Interviewer: How does a small helical binder grip a surface where aromatic and aliphatic side chains sit among charged ones? That is the problem posed by this site on a gene transfer agent family protein from Sphingomonadaceae.

The target sequence is MQTHRDIDFGDGTYTFRLTMAGIIAIEEKCNARIGAVHRHLLAGRYANEKADFGYSLEGDYGAVELLEICRQGLIGGGAGFSDGREIKMSDYLATHLVRTYLHPENGNPLMKAWDLATAIVQACVIGYEPEVEAQKKSQPRRKTKARTGTAGARS

The starting binder, 68 residues long, is GKTRAELEALLKKLKRILKALRKKYKAAKKAIKKAKKPTHEQRQYADHLDFMIQIIKYFIGQVEAALA

Predicted complex (target, then binder):
Amino acid sequence: MQTHRDIDFGDGTYTFRLTMAGIIAIEEKCNARIGAVHRHLLAGRYANEKADFGYSLEGDYGAVELLEICRQGLIGGGAGFSDGREIKMSDYLATHLVRTYLHPENGNPLMKAWDLATAIVQACVIGYEPEVEAQKKSQPRRKTKARTGTAGARS
Amino acid sequence: GKTRAELEALLKKLKRILKALRKKYKAAKKAIKKAKKPTHEQRQYADHLDFMIQIIKYFIGQVEAALA
């Protein structure tokens, strides 16, 4: 079980993680508690019978929530990989990435930020176990001990 | 709230959707492994499927807790 995500975003793959400082920053900027923010992010989501994740017009997210979660996620994650290089995250770079790849005036449907922010907060609040390829029959212990959860989360 | 019968029907639907998403996810990851240079679109599609799987698993957990 982990509380961070490595996600293909913008021009690379970035680590997203909410630290306590990041959570407090989100709560202050949104004037909302993280539990309420989590509920806003889930509101209006549904699954359809074609196994596509659908959205209703009843979403309850706010643009400030979405963008600040993503920014604080980048800051708390601290790292990325882009153009064959390791990237060290900074407040300036996080702000730039969010503006470039999530702001609607730069050609980004706000739904991108909605989905990304939801993934970040889910990992923070519930925890995240990466999906893996098809399960193999019982394996000995000691696989990928860097995670807190079991490697058997393959489905 | 929902009745027990409604929750049981919802749970069956969510589990069917999860199975279909996992099938799509497996195919998407396989396509990435086969590619010499996977595109951003391919990686983003796989990430999106993983995101959907995580949300469906969460909803299943909520329904299971309500049925307990």
């Amino acid at each position: 079980m982990q509380t961070h995500r490595d996600i293909d975003f913008g021009d690379g793959t970035y680590t997203f993680r909410l630290t306590m400082a990041g959570i407090i920053a989100i709560e202050e900027k949104c004037n909302a508690r993280i539990g309420a923010v989590h509920r806003h992010l889930l509101a209006g989501r549904y699954a359809n019978e074609k196994a596509d994740f659908g959205y209703s017009l009843e979403g309850d997210y706010g643009a400030v929530e979405l963008l600040e979660i993503c920014r604080q996620g980048l800051i708390g994650g601290g790292a990325g990989f882009s153009d064959g290089r390791e990237i060290k995250m900074s407040d300036y770079l996080a702000t730039h990435l969010v503006r470039t790849y999530l702001h609607p005036e730069n050609g980004n449907p706000l739904m991108k930020a909605w989905d990304l922010a939801t993934a970040i907060v889910q990992a923070c609040v519930i925890g995240y176990e990466p999906e893996v390829e098809a399960q193999k029959k019982s394996q000995p212990r000691r696989k990928t001990k860097a995670r807190t959860g079991t490697a058997g989360a393959r489905s | 709230g929902k009745t027990r019968a409604e929750l049981e029907a919802l749970l069956k639907k969510l589990k069917r959707i999860l199975k279909a998403l996992r099938k799509k996810y497996k195919a998407a990851k396989k396509a990435i492994k086969k590619a010499k240079k996977p595109t951003h679109e391919q990686r983003q599609y796989a990430d999106h499927l993983d995101f959907m799987i995580q949300i469906i698993k969460y909803f299943i957990g909520q329904v299971e807790a309500a049925l307990a």

Designer: It has to cover greasy patches while giving nearby polar groups a partner. Its second helix makes most of the contacts, with the first alongside. All structures and binding effects here come from prediction, not measurement.

Interviewer: With the starting binder as the baseline, what does D47Q do in the second helix?

Designer: It outperforms in silico and becomes the baseline. The aspartate hydrogen-bonds to the backbone of target D8. Glutamine keeps that bond and also rests against target I7 and D8. A longer, neutral side chain probably sits more comfortably beside an acidic residue.

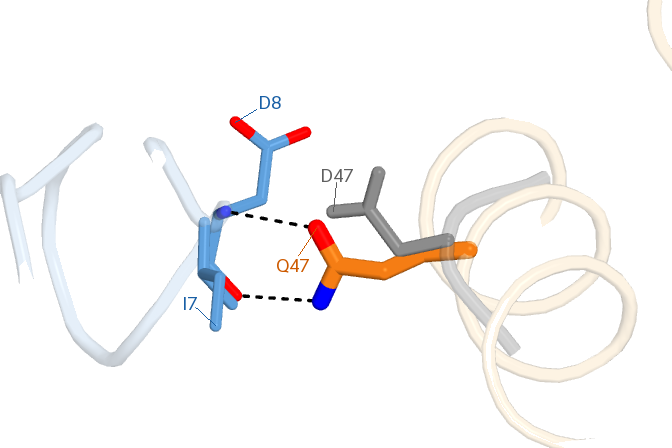
D47Q is shown by target I7 and D8, with the old side chain gray, the new one orange and target residues blue. These views use one predicted model apiece and draw its polar contacts as dashes; the text goes by what most predictions agree on, which may be fewer bonds.

Interviewer: What about H40L, Q47S and Y58W, all in that helix?

Designer: That design is a far poorer predicted binder, and it sits differently. Serine only grazes target D8, giving up the hydrogen bond and I7. Tryptophan retains target L42 and I126 but loses H38, while L40 adds little. The shortened reach at 47 may matter, but no change is isolated.

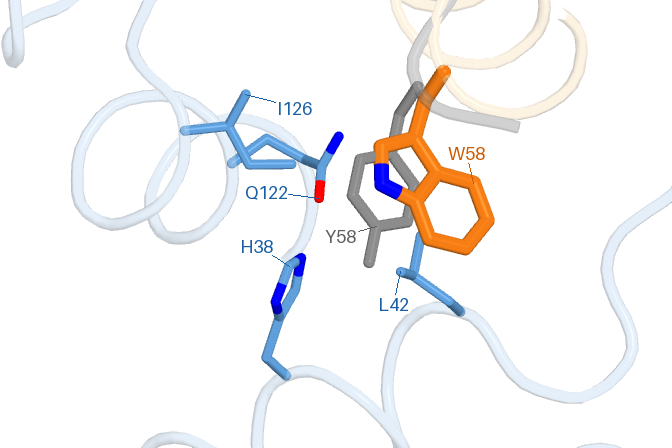
Y58W is shown with target H38, L42, Q122 and I126.

Interviewer: And I17K, K29G and K33R in the first helix?

Designer: They perform about level with the baseline in silico, so it stays. Position 17 trades contact with target A47 and N48 for salt bridges to E49 and D52. G29 loses target A134, R33 pairs with target E133, and the binder shifts. The new charge pairs bring no net benefit, perhaps because water competes for them.

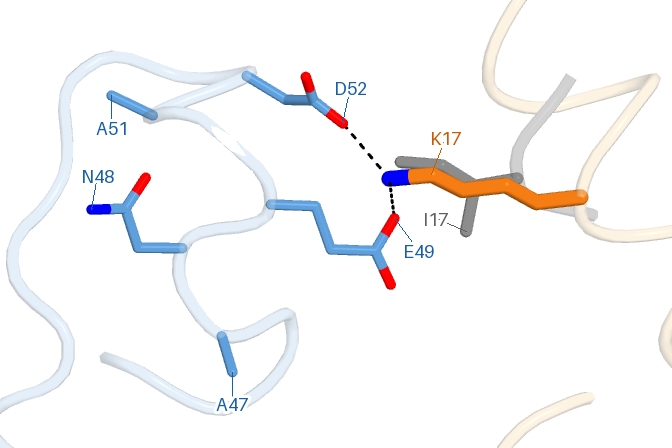
I17K is shown with target A47, N48, E49 and D52.

Interviewer: Suppose I17F and K29H come with D50R in the second helix.

Designer: The result underperforms heavily in silico. F17 leaves target A47 and N48 for F53, and H29 has no steady partner. R50 still hydrogen-bonds to target Y128 but loses the aspartate's salt bridge to target R5. Placing one arginine near another is a plausible cost.

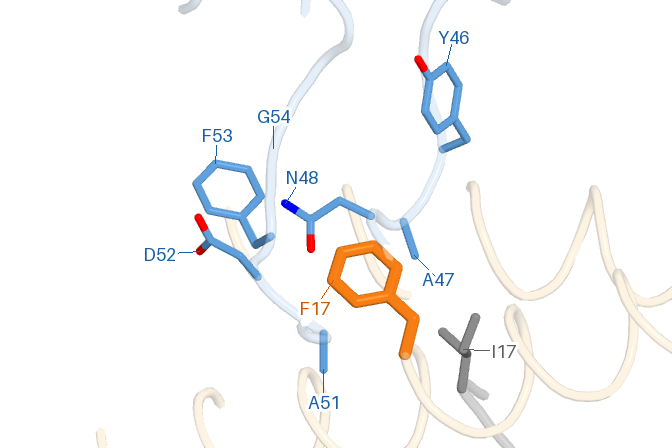
I17F is shown with target A47, N48 and F53.

Interviewer: How does F51V fare, in the middle of the second helix?

Designer: It is a poorer predicted binder. Phenylalanine spans target R5, I7, D115 and A119, whereas valine reaches just D115 and T118. The binder moves, and its Q47 loses target I7 and D8. Valine may be too short here, and its branching is also less favorable in a helix.

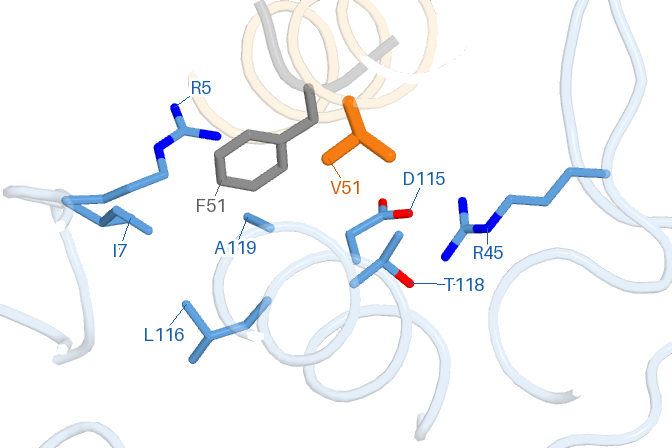
F51V is shown with target R5, I7, D115, T118 and A119.

Interviewer: What happens with F51L and, a turn earlier, H48K?

Designer: This pair outperforms in silico, and both changes enter the baseline. Leucine lies against target D115, T118 and A119. Position 48 goes from brushing target D115 to leaning on F53, which binder Y45 and L49 also meet in the shifted arrangement. An aromatic ring at 51 looks unnecessary, though the credit belongs to the pair.

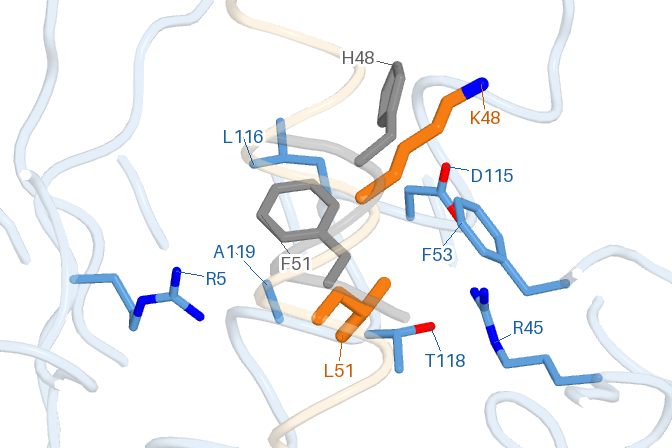
F51L and H48K are shown with target F53, D115, T118 and A119.

Interviewer: Take R16E and Y25R in the first helix, with Q54L in the second.

Designer: Together they make a much poorer predicted binder. E16 forfeits a salt bridge to target E49, putting like charges near each other. R25 pairs with target E131, but binder R22 stops doing so. L54 keeps target Y128 without glutamine's hydrogen bond to the E129 backbone, and binder D50 loses its bonds to target R5 and Y128. These polar losses probably add up.

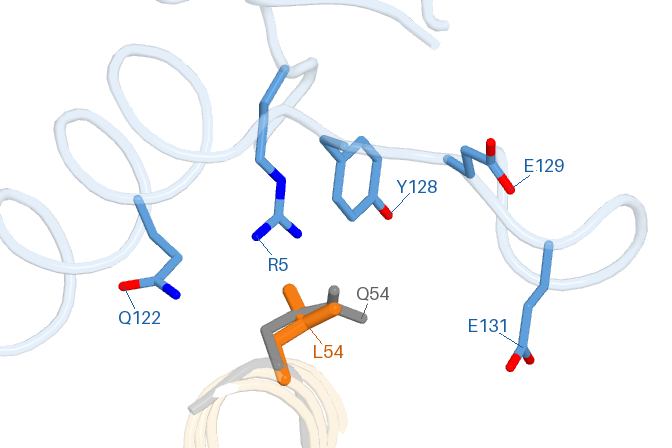
Q54L is shown with target Y128 and E129.

Interviewer: How about K48I, L51E and I55M along the second helix?

Designer: They underperform in silico. Glutamate leaves the patch at target D115, T118 and A119, forming a salt bridge with R45 and a hydrogen bond with Y46. I48 moves from target F53 to R45 and Y46, and M55 from target L42 to Y46. The repositioned binder also loses contacts to target E49, and the new bonds apparently fail to compensate.

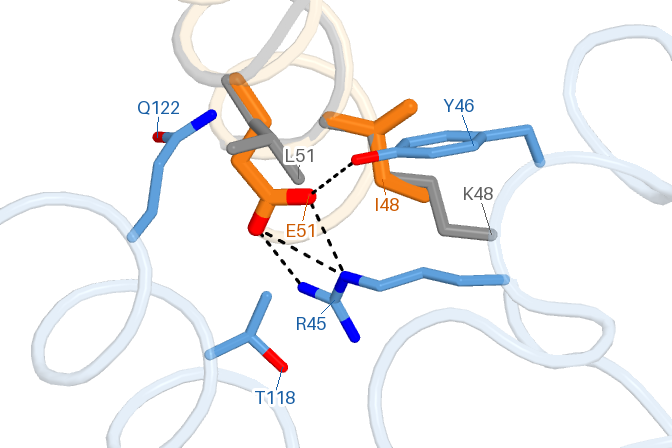
L51E and K48I are shown with target R45, Y46, T118 and Q122, the old binder laid onto the new pose.

Interviewer: What do K13R and Y25A do in the first helix?

Designer: Predicted binding is essentially unchanged, and neither is kept. Arginine touches target E49 just as lysine does. Alanine gives up the tyrosine's contact with target E131, which suggests that contact contributes little.

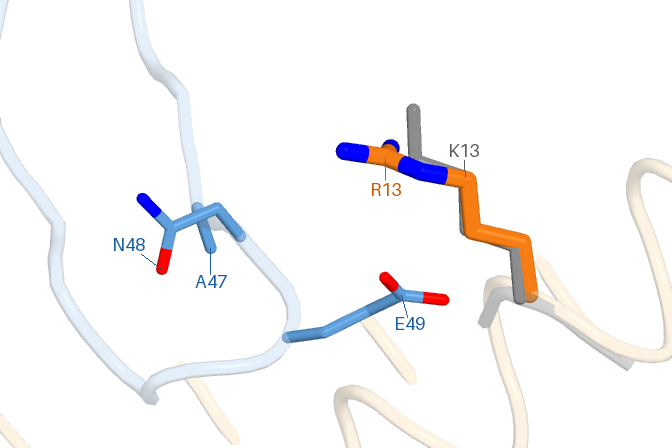
K13R is shown with target A47, N48 and E49.

Interviewer: And R22E in the first helix, with Q47D and D50L in the second?

Designer: That combination underperforms by a wide margin in silico. E22 loses the salt bridge to target E131, and D47 no longer holds target D8. Leucine at 50 cannot reproduce the aspartate's bonds to target R5 and Y128. Three polar anchors go at once, so their separate costs are unknown.

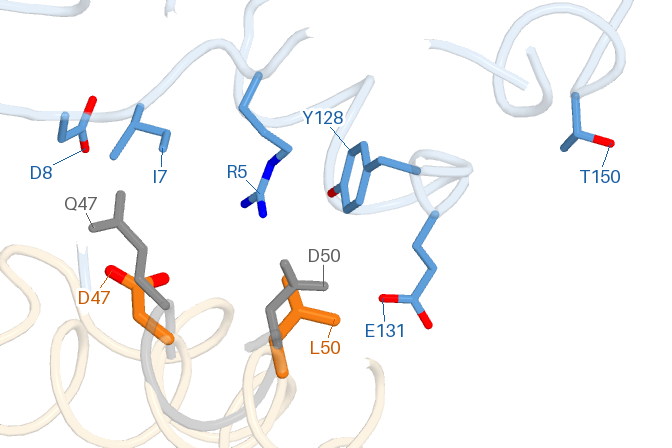
D50L and Q47D are shown with target R5, I7, D8 and Y128.

Interviewer: What comes of K36G, in the loop, with Q54M and I56T in the second helix?

Designer: The design is a better predicted binder, and all three join the baseline. Methionine drops the hydrogen bond to the target E129 backbone but lies along Q122 as well as Y128. Threonine hydrogen-bonds to target Y55, where isoleucine has no steady partner. Position 36 has no lasting contact either way, and the binder resettles. Broader packing and the new hydroxyl may both help.

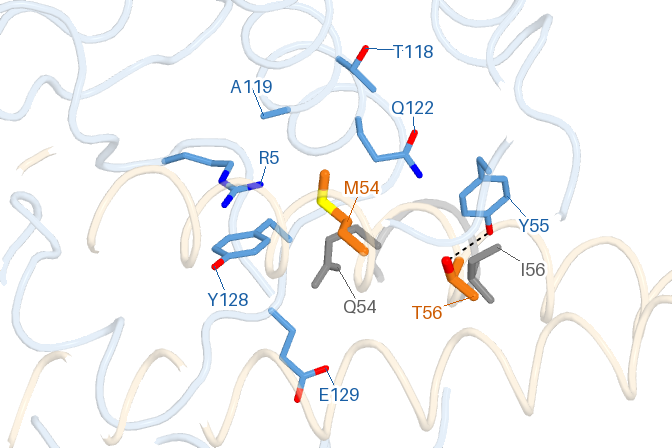
Q54M and I56T are shown with target Y55, Q122, Y128 and E129.

Interviewer: What if histidine goes into the second helix twice, as K48H and M54H?

Designer: It gives a poorer predicted binder, with a shifted fit. In this baseline K48 forms a salt bridge with target D115, which histidine reduces to a hydrogen bond while keeping F53. H54 regains the target E129 backbone bond but loses Q122. Long, flexible side chains seem to serve this pair of positions better.

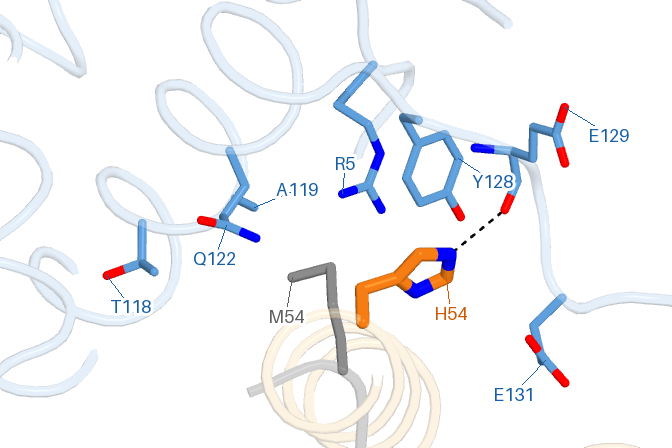
M54H is shown with target Q122, Y128 and E129.

Interviewer: How do Q47L and M52V compare, in the same helix?

Designer: They underperform in silico. Leucine retains target I7 but loses D8, having no side-chain group to hydrogen-bond with its backbone. Valine touches target F53 and Y55, as methionine does. The contacts point toward position 47, though valine may also contribute.

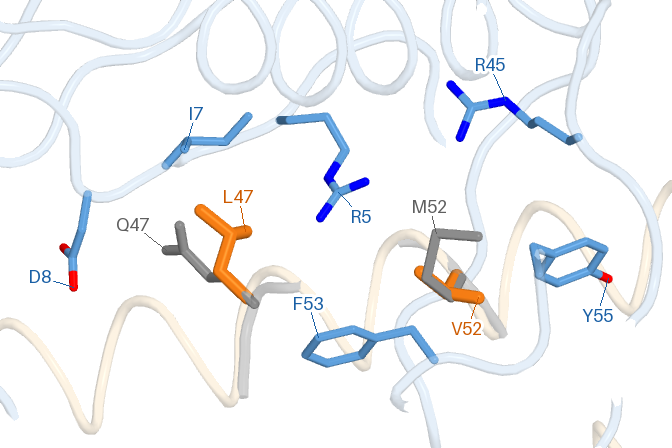
Q47L and M52V are shown with target I7, D8, F53 and Y55.

Interviewer: And M52Q alone?

Designer: The baseline outperforms it in silico. Glutamine keeps target F53, loses Y55 and hydrogen-bonds to N48. The binder shifts, and its K13, R16 and I17 lose contacts with target A47, E49 and G54. The amide may fit poorly beside the aromatic rings, or draw the binder out of place.

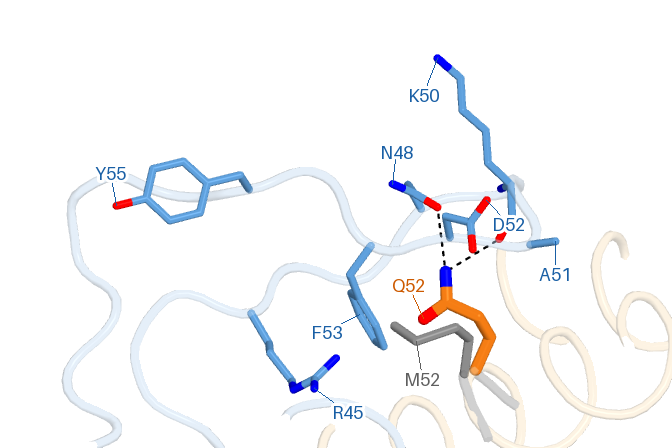
M52Q is shown with target N48, F53 and Y55.

Interviewer: What does M52A do?

Designer: It roughly ties in silico, so methionine stays. Alanine also keeps target F53 and loses Y55, while binder M54 gains target A119. Losing Y55 is therefore unlikely to explain the glutamine result by itself. Polarity seems to matter more than size at 52.

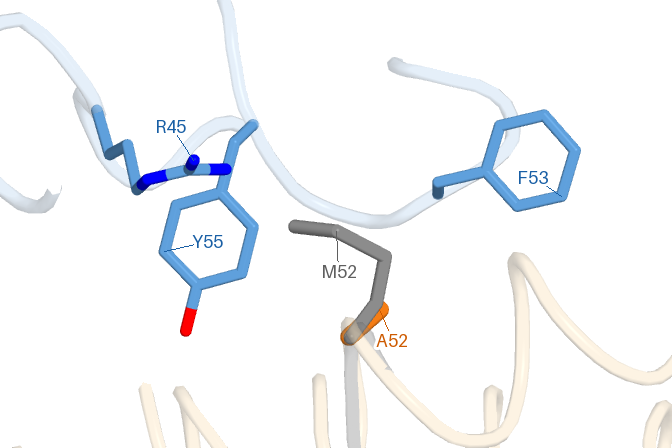
M52A is shown with target F53 and Y55.

Interviewer: What about L51Q with F59L, both in the second helix?

Designer: Here the design is a far poorer predicted binder. Q51 keeps target T118 and A119 but loses D115, and puts an amide where leucine offers hydrocarbon. L59 loses the phenylalanine's contacts with target L42, R45 and Y55, and the binder moves. Either change could account for the drop.

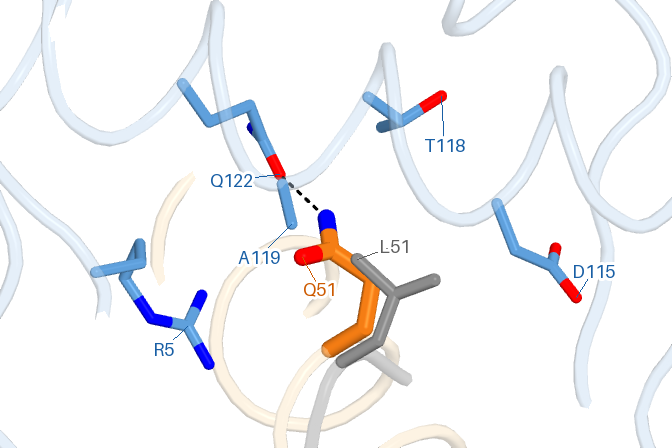
L51Q is shown with target D115, T118, A119 and Q122.

Interviewer: Which design is best overall?

Designer: The one carrying K36G, D47Q, H48K, F51L, Q54M and I56T. It is a far better predicted binder than the start, and its interface is modelled with confidence.

Its sequence is GKTRAELEALLKKLKRILKALRKKYKAAKKAIKKAGKPTHEQRQYAQKLDLMIMITKYFIGQVEAALA

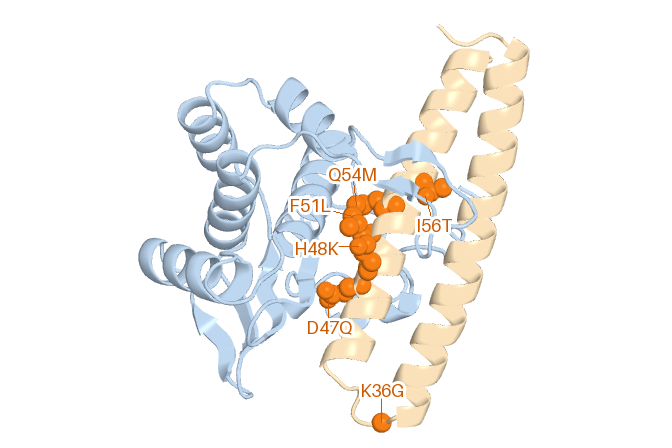
The whole final complex has the target pale blue, the binder pale orange and side chains that differ from the start as orange spheres.

Interviewer: So what does this target want from a binder?

Designer: The predictions favor a second helix with a nonpolar center: leucine at 51 against target T118 and A119, methionine at 54 along Q122 and Y128, and aromatics at 58 and 59 around target L42. Position 52, beside target F53, accepts methionine or alanine.

Around that center they favor well-matched polar groups: glutamine at 47 for the target D8 backbone, lysine at 48 for D115, aspartate at 50 for R5 and Y128, and threonine at 56 for Y55. The first helix looks more tolerant at 13 and 25, with R16 pairing with target E49.

They argue against aspartate at 47, valine at 51 and glutamine at 52, each seen as a single change. Less certainly, since those changes come in groups, they disfavor polar residues at 51, shrinking F59, replacing D50 and reversing the charges that face the target's acidic residues.